Fitting a nanobody to an ArsR family regulator

How does a binder cover an oily patch that has charges along its edge? This site on an ArsR family transcriptional regulator from Subtercola vilae combines hydrophobic helix surfaces, a neighboring glutamate and arginine, and loops with exposed backbone. A partner has to bury the nonpolar parts without stranding the polar ones.

Target sequence: MTIPASEVIRAISASAESVSEIVRRTCLRSDEVSETLDELERVGCVSELSVNGDTLYRANRHQISTVTLFGGFPGTT

Starting nanobody: QVQLVESGGGLVQAGGSLRLSCAASRSDIIVLRIGWYRQAPGKQRELVADITSSGRTNYADSVKGRFTIARDNAKNTAYLQMNSLKPEDTAVYYCNAFIYLRGFARLWGQGTQVTVSS

Predicted starting complex, target first:
Amino acid sequence: MTIPASEVIRAISASAESVSEIVRRTCLRSDEVSETLDELERVGCVSELSVNGDTLYRANRHQISTVTLFGGFPGTT
Amino acid sequence: QVQLVESGGGLVQAGGSLRLSCAASRSDIIVLRIGWYRQAPGKQRELVADITSSGRTNYADSVKGRFTIARDNAKNTAYLQMNSLKPEDTAVYYCNAFIYLRGFARLWGQGTQVTVSS
Repeated sequence: MTIPASEVIRAISASAESVSEIVRRTCLRSDEVSETLDELERVGCVSELSVNGDTLYRANRHQISTVTLFGGFPGTT
Repeated sequence: QVQLVESGGGLVQAGGSLRLSCAASRSDIIVLRIGWYRQAPGKQRELVADITSSGRTNYADSVKGRFTIARDNAKNTAYLQMNSLKPEDTAVYYCNAFIYLRGFARLWGQGTQVTVSS
């Protein structure tokens, strides 16, 4: 039931990254990463970017903060 | 813990209507996306419809124009209005949600049988 959304978000917290780089940083399966990114993008927590023909994913810090603040995320003050 | 509570479903004649409901068991969570998948005997589970917290909807081609998904954010509840039902719609319908409560999670409901007789 748990999906690795927090792990994926952490992997892209400093910069936009490709799926392959996210896989490398998280050690998750490629299909898990892609599925998680699709879910996060659909709900606005992640945005897709095109850079020189490469697809990168960027965290939407505002939306993530909104979700985690109202959802009682530990460590948010 | 959070559970999805499903209701609705049952037996209906072709051309009839049913309304499914799915509610989160807590009001202090964020339901980011909620909707239904269905699975007929011997077939793979397929998305029927879902809706995001911003109101963005997605429908399977086979149900467009006949089914409508809506949500009541105040109750953390989604509704699937199923009109013009066909025998091909016969399946177990599973509520599915993507939520945030101290972390991101996906939840599945127990499933609700819908049977459409010809």

Every structure and binding outcome here comes from computation, with nothing measured. Residues are numbered sequentially along each chain, without an antibody numbering scheme.

At the start, the nanobody's Leu32, Phe98, Tyr100 and Phe104 cover the hydrophobic surface, while its Arg33 and Asp50 pair with target Glu39 and Arg42, respectively. Each round edits the nanobody and is compared with the parent, the best design so far.

1. Problem: Asn58 in CDR2 only grazes target Arg42. What does Asn58→Arg do? Solution: The modelled interaction gets stronger, and this becomes the parent. Arg58 packs against Arg42 despite their like charges. Arginines can stack their flat ends, and the nanobody's Asp50 may offset the repulsion.

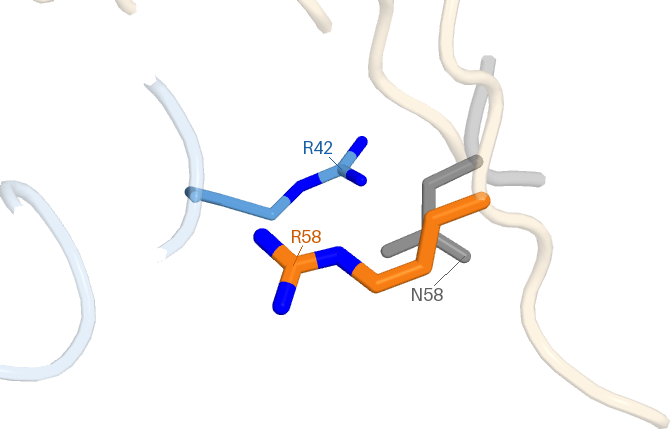
Asn58→Arg beside target Arg42, with the old side chain in gray, the new one in orange and target residues in blue. Each close-up shows one of several predicted models, with close polar atoms joined by dashes; the description keeps to bonds found in a majority of the models.

2. Problem: Ala105 in CDR3 brushes target Met1, Thr2 and Ile3. How does Ala105→His fare? Solution: The modelled interaction is essentially unchanged, so the parent stays. His105 rests on Thr2 and hydrogen bonds to it, but a bond near an exposed chain end may be worth little more than the water it replaces.

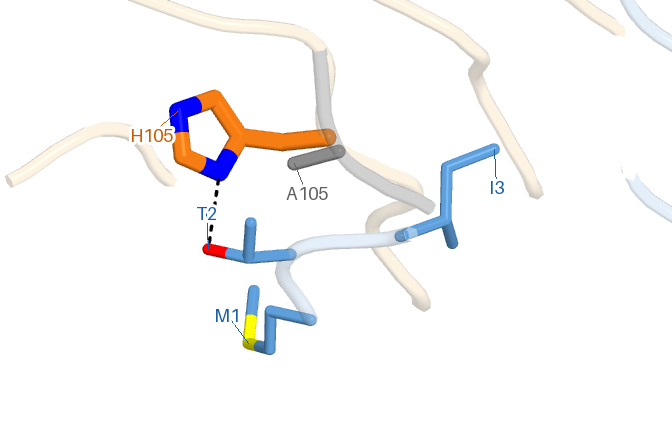
Ala105→His with target Met1, Thr2 and Ile3.

3. Problem: Ser54 in CDR2 has no consistent target contact. What follows from Ser54→Arg? Solution: The edit is computed to be highly unfavorable and is dropped. No reliable pose emerges, so contacts cannot explain it. Another positive charge in a loop already carrying Arg56 and Arg58 may be too much near target Arg42.

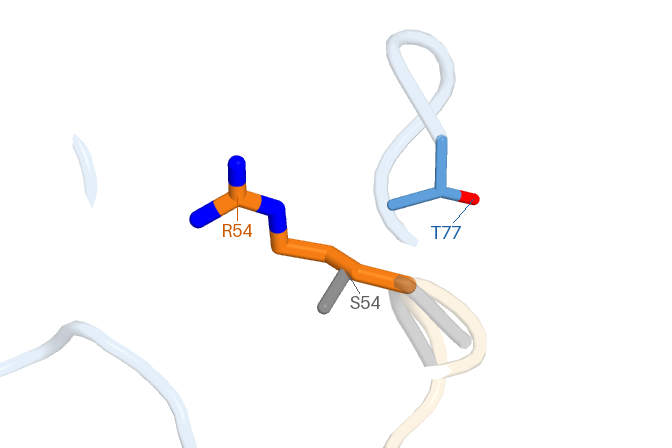
Ser54→Arg laid onto the parent's pose, with target Thr77.

4. Problem: Arg33 in CDR1 lies against target Glu39 and forms a salt bridge with it. What is the effect of Arg33→His? Solution: The modelled interaction gets much weaker, with no dependable pose, and Arg33 stays. Histidine is shorter and mostly neutral, so it probably cannot replace the ion pair.

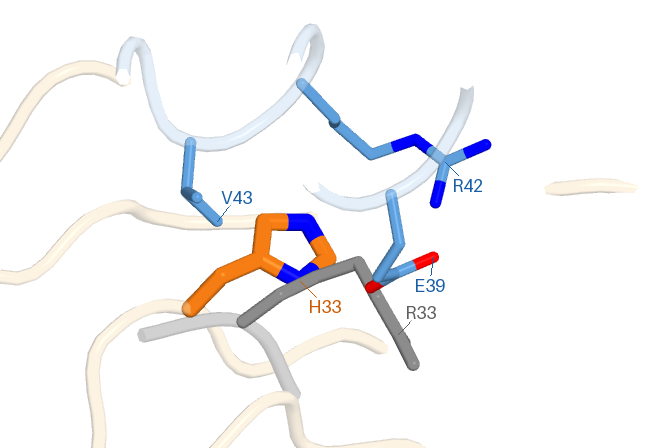
Arg33→His with target Glu39, Arg42 and Val43.

5. Problem: Val31 in CDR1 makes no lasting contact, while Arg106 in CDR3 packs against target Ile3 and shares a backbone hydrogen bond with Met1. What about Val31→Ser/Arg106→Gln? Solution: The pair is computed to be very unfavorable and is discarded, with the pose left uncertain. Removing positive charge near target Glu35 and Glu39 is a plausible cause, though Ser31 could also disturb its loop.

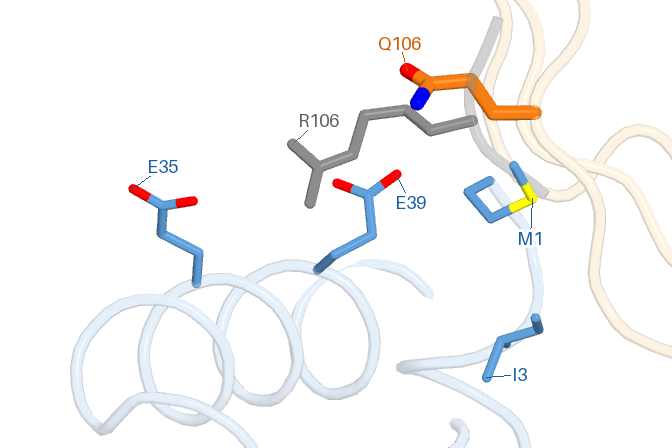
Arg106→Gln with target Met1, Ile3, Glu35 and Glu39.

6. Problem: Leu32 in CDR1 nestles against target Val43 and Val67. How does the site respond to Leu32→Phe? Solution: The modelled interaction weakens sharply, and leucine is kept. No trustworthy pose is found. The space between the valines may be too tight for a rigid aromatic ring.

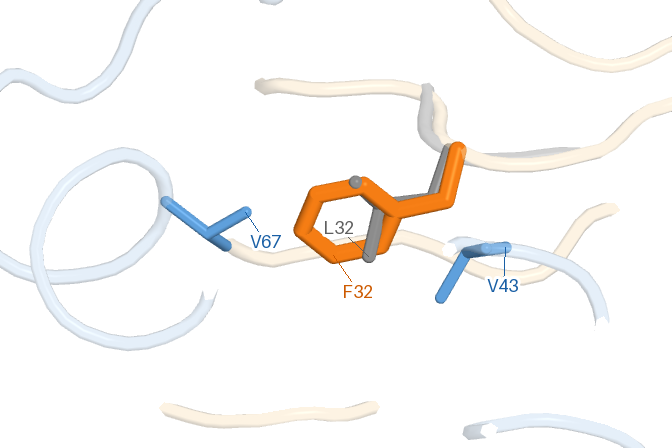
Leu32→Phe laid onto the parent's pose, with target Val43 and Val67.

7. Problem: Ser54 is unengaged, Arg56 hydrogen bonds with target Arg42 while bringing like charge close, and Tyr100 in CDR3 covers target Val67 and Thr68. What comes of Ser54→Gln/Arg56→Ser/Tyr100→Ile? Solution: The modelled interaction gets stronger, and all three carry forward. Gln54 hydrogen bonds to target Gln63 and touches Gly72, Ser56 keeps hydrogen bonds to Arg42, and Ile100 rests on Thr68. The nanobody's Ser53 also bonds to the backbone of target Gly71. Reduced repulsion and new polar contacts may both help, but no edit is isolated.

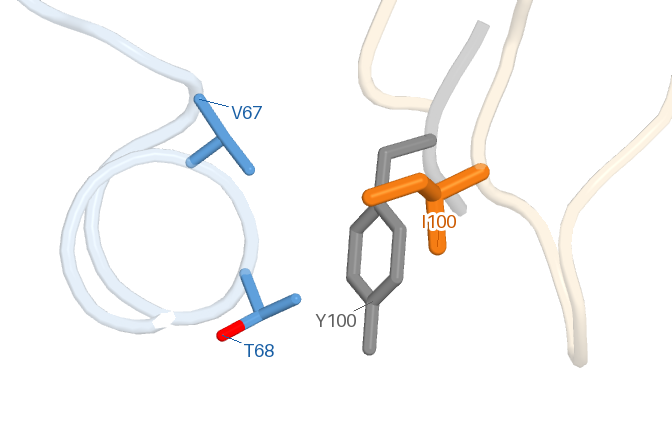
Tyr100→Ile with target Val67 and Thr68.

8. Problem: Leu32 contacts target Val67, Thr52 and more faintly Thr57 in CDR2 touch target Arg42, and Ile100 meets target Thr68. What does Leu32→Ile/Thr52→Ile/Thr57→Ser/Ile100→Val bring? Solution: The set is computed to be strongly unfavorable and is dropped. With no credible pose, the cause is unclear. Even modest changes in branching and size may add up to a poor fit.

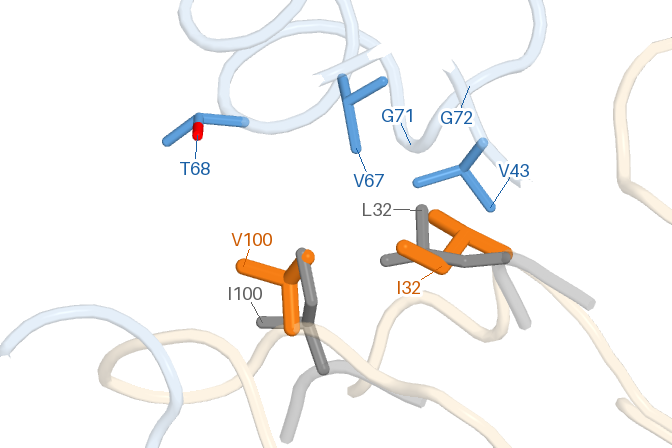
Leu32→Ile/Ile100→Val with target Val43, Val67, Thr68, Gly71 and Gly72.

9. Problem: Asp50 pairs with target Arg42, and Arg58 packs against it. Phe98 in CDR3 covers target Ile3, Glu39 and Val43, while Arg106 engages target Met1, Ile3 and Glu39. What happens with Asp50→Arg/Arg58→Asn/Phe98→Glu/Arg106→Tyr? Solution: The modelled interaction gets far weaker, and the parent stands. In a different pose, Arg50 pairs with target Glu32 and Glu35, Asn58 is disengaged, Glu98 retains only Ile3, and Tyr106 lies on target Met1, Ile3 and Pro4. Losing the original salt bridges while putting a charge on the oily patch likely undoes the fit.

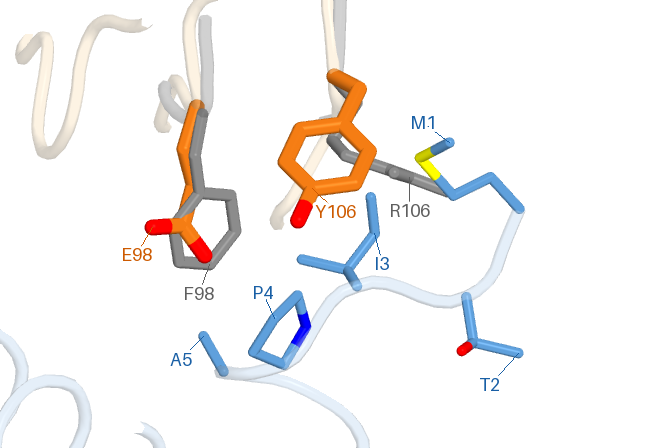
Phe98→Glu/Arg106→Tyr with target Met1 through Ala5, the parent laid onto the variant's pose.

10. Problem: Ile100 sits against target Thr68. Where does Ile100→Phe lead? Solution: The modelled interaction gets weaker, so isoleucine stays. Phe100 still meets Thr68, and the nanobody's Leu32 and Phe104 gain packing. However, Ser53 and Phe104 lose hydrogen bonds to the backbone of target Gly71 and Ile3, and Gln54 leaves target Gly72. In this parent, fitting the ring seems to cost contacts elsewhere.

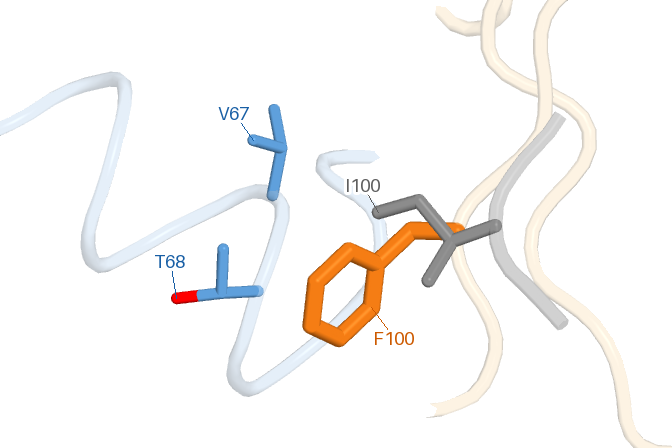
Ile100→Phe with target Val67 and Thr68.

11. Problem: Arg58 packs against the like-charged target Arg42. How does Arg58→Glu compare? Solution: The reversal is computed to be unfavorable and is not kept. Glu58 preserves the packing and adds a salt bridge, so the contacts do not explain the loss. Perhaps it competes with the nanobody's Asp50, which already pairs with Arg42.

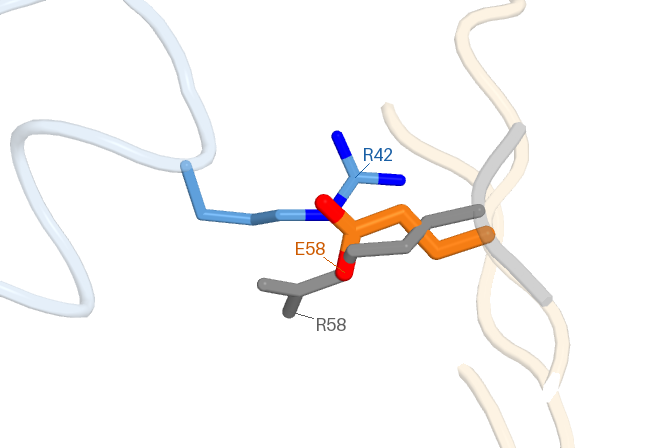
Arg58→Glu beside target Arg42.

12. Problem: Thr52 presses against target Arg42. What results from Thr52→Pro? Solution: The modelled interaction gets much weaker, and threonine remains. The pose shifts, Pro52 hardly reaches Arg42, and the nanobody's Ser53 and Gln54 lose their hydrogen bonds to target Gly71 and Gln63. Proline restricts the backbone and lacks an amide hydrogen, so it probably distorts CDR2.

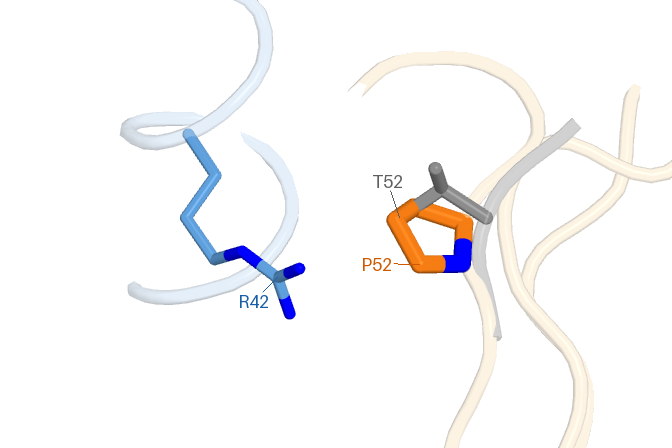
Thr52→Pro with target Arg42, the parent laid onto the variant's pose.

13. Problem: In CDR1, Ile30 touches target Gly71 and Ile29 has no stable contact, nor do Leu101 and Gly103 in CDR3. What does Ile29→Val/Ile30→Asn/Leu101→Tyr/Gly103→Asp do? Solution: The set is computed to be favorable and becomes the parent. In a shifted pose, Asn30 hydrogen bonds to the backbone of target Val67 and packs against Gly72 and Phe73, while Asp103 bonds to target Ser6. Val29 skims Phe73, and Tyr101 stays unengaged. The nanobody's Leu32, Phe98 and Ile100 gain packing, though Ser53 and Gln54 lose their glycine contacts. Polar anchors at the rim may seat the core better, but credit belongs to the group.

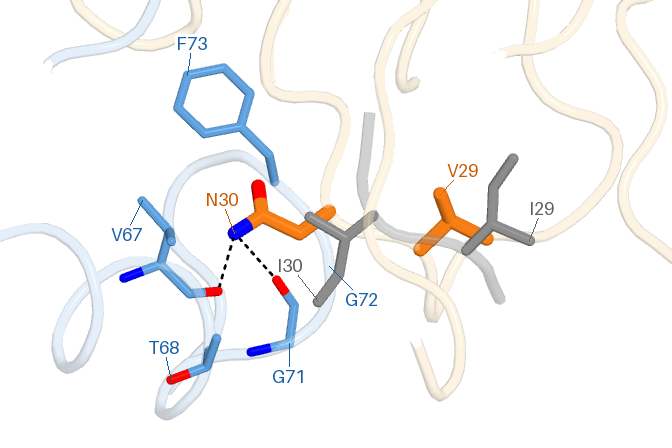
Ile29→Val/Ile30→Asn with target Val67, Thr68, Gly71, Gly72 and Phe73.

14. Problem: Ile100 now spans target Val67 and Thr68, and Arg106 engages target Met1 and Ile3 while pairing with Glu35 and Glu39. How does Ile100→Phe/Arg106→Lys fare? Solution: The modelled interaction gets stronger, and both edits carry forward. Phe100 rests on Thr68 as the nanobody's Phe104 gains Val67. Lys106 keeps its contacts with Met1, Ile3 and Glu39 but gives up the Glu35 bridge. Phe100 alone was unfavorable in round 10, so either the shifted pose suits it better or Lys106 supplies the gain.

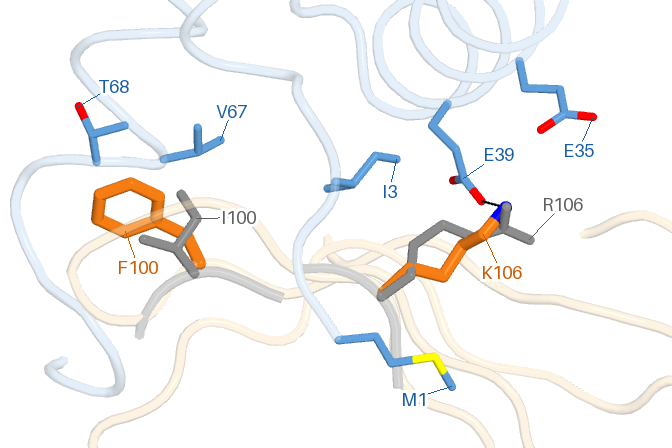
Ile100→Phe/Arg106→Lys with target Met1, Ile3, Glu35, Glu39, Val67 and Thr68.

15. Problem: Gln54 grazes target Val43 and Gln63, Arg58 packs against target Arg42, Ala105 brushes target Met1 and Ile3, and Lys106 engages those two and Glu39. What follows from Gln54→Ser/Arg58→Asn/Ala105→Pro/Lys106→Arg? Solution: The combination is computed to be highly unfavorable and is dropped, with no reliable pose. Three edits restore starting residues, so the proline is a suspect, as it could bend the backbone that bonds to Met1. Losing Arg58 may also contribute.

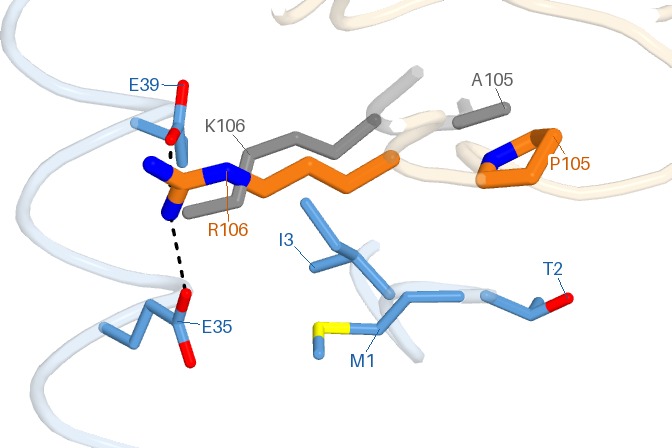
Ala105→Pro/Lys106→Arg with target Met1, Thr2, Ile3, Glu35 and Glu39.

16. Problem: Asp28 in CDR1 skims target Gly71 and Gly72, Asn30 bonds to the backbone of target Val67, Thr52 packs against target Arg42, and Ser56 hydrogen bonds to it. What comes of Asp28→Glu/Asn30→Phe/Thr52→Ala/Ser56→Met? Solution: The modelled interaction gets far weaker, and the parent is retained. Glu28 gains a backbone bond with Gly72, but Phe30 merely packs against Val67, and Ala52 and Met56 scarcely reach Arg42. Lost hydrogen bonds and a looser hold on Arg42 probably outweigh the additions.

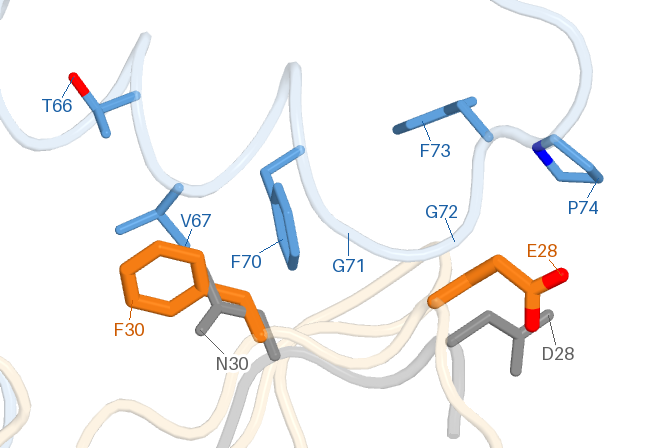
Asp28→Glu/Asn30→Phe with target Thr66, Val67 and Phe70 through Pro74.

The best design comes from round 14 and combines the edits kept in rounds 1, 7, 13 and 14. Its modelled interaction is far stronger than that of the starting nanobody, and its interface is predicted with confidence.

Final nanobody: QVQLVESGGGLVQAGGSLRLSCAASRSDVNVLRIGWYRQAPGKQRELVADITSQGSTRYADSVKGRFTIARDNAKNTAYLQMNSLKPEDTAVYYCNAFIFYRDFAKLWGQGTQVTVSS

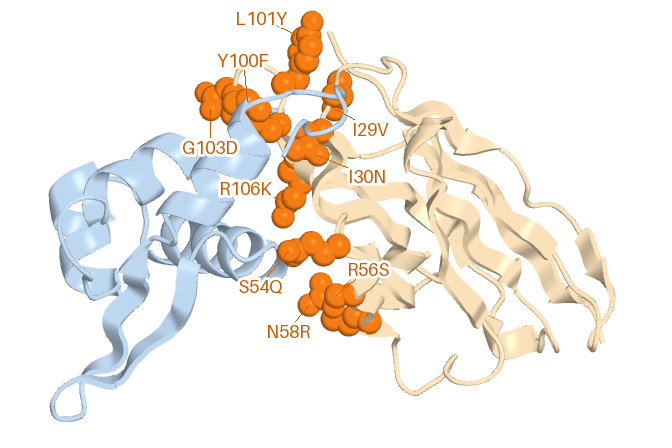
The final complex, with the target in pale blue, the nanobody in pale orange and side chains that differ from the start as orange spheres.

What does this target want? The predictions favor a snug hydrophobic core, with the nanobody's Leu32 on target Val43 and Val67, and the rings of Phe98 and Phe104 over the surface running from target Ile3 to Thr68. Position 100 takes a nonpolar side chain against Thr68, though the choice between isoleucine and phenylalanine appears to depend on the rest of the design.

Around that core, they favor long, positive side chains at nanobody positions 33 and 106 for target Glu39. Target Arg42 is best served by a salt bridge from Asp50, hydrogen bonds from Ser56 and packing from Thr52 and Arg58. At the rim, the nanobody's Val29 and Lys106 bond backbone to backbone with target Gly71 and Met1, while short, polar Asn30 and Asp103 reach the target's Val67 backbone and Ser6.

The predictions argue against an aromatic ring at nanobody position 32, histidine at 33, proline at 52, arginine at 54 and glutamate at 58. Charge at 98, loss of charge at 106 and proline at 105 are also suspect, though each was tried only alongside other edits. Throughout, they favor preserving the fit of the whole interface over adding any one attractive contact.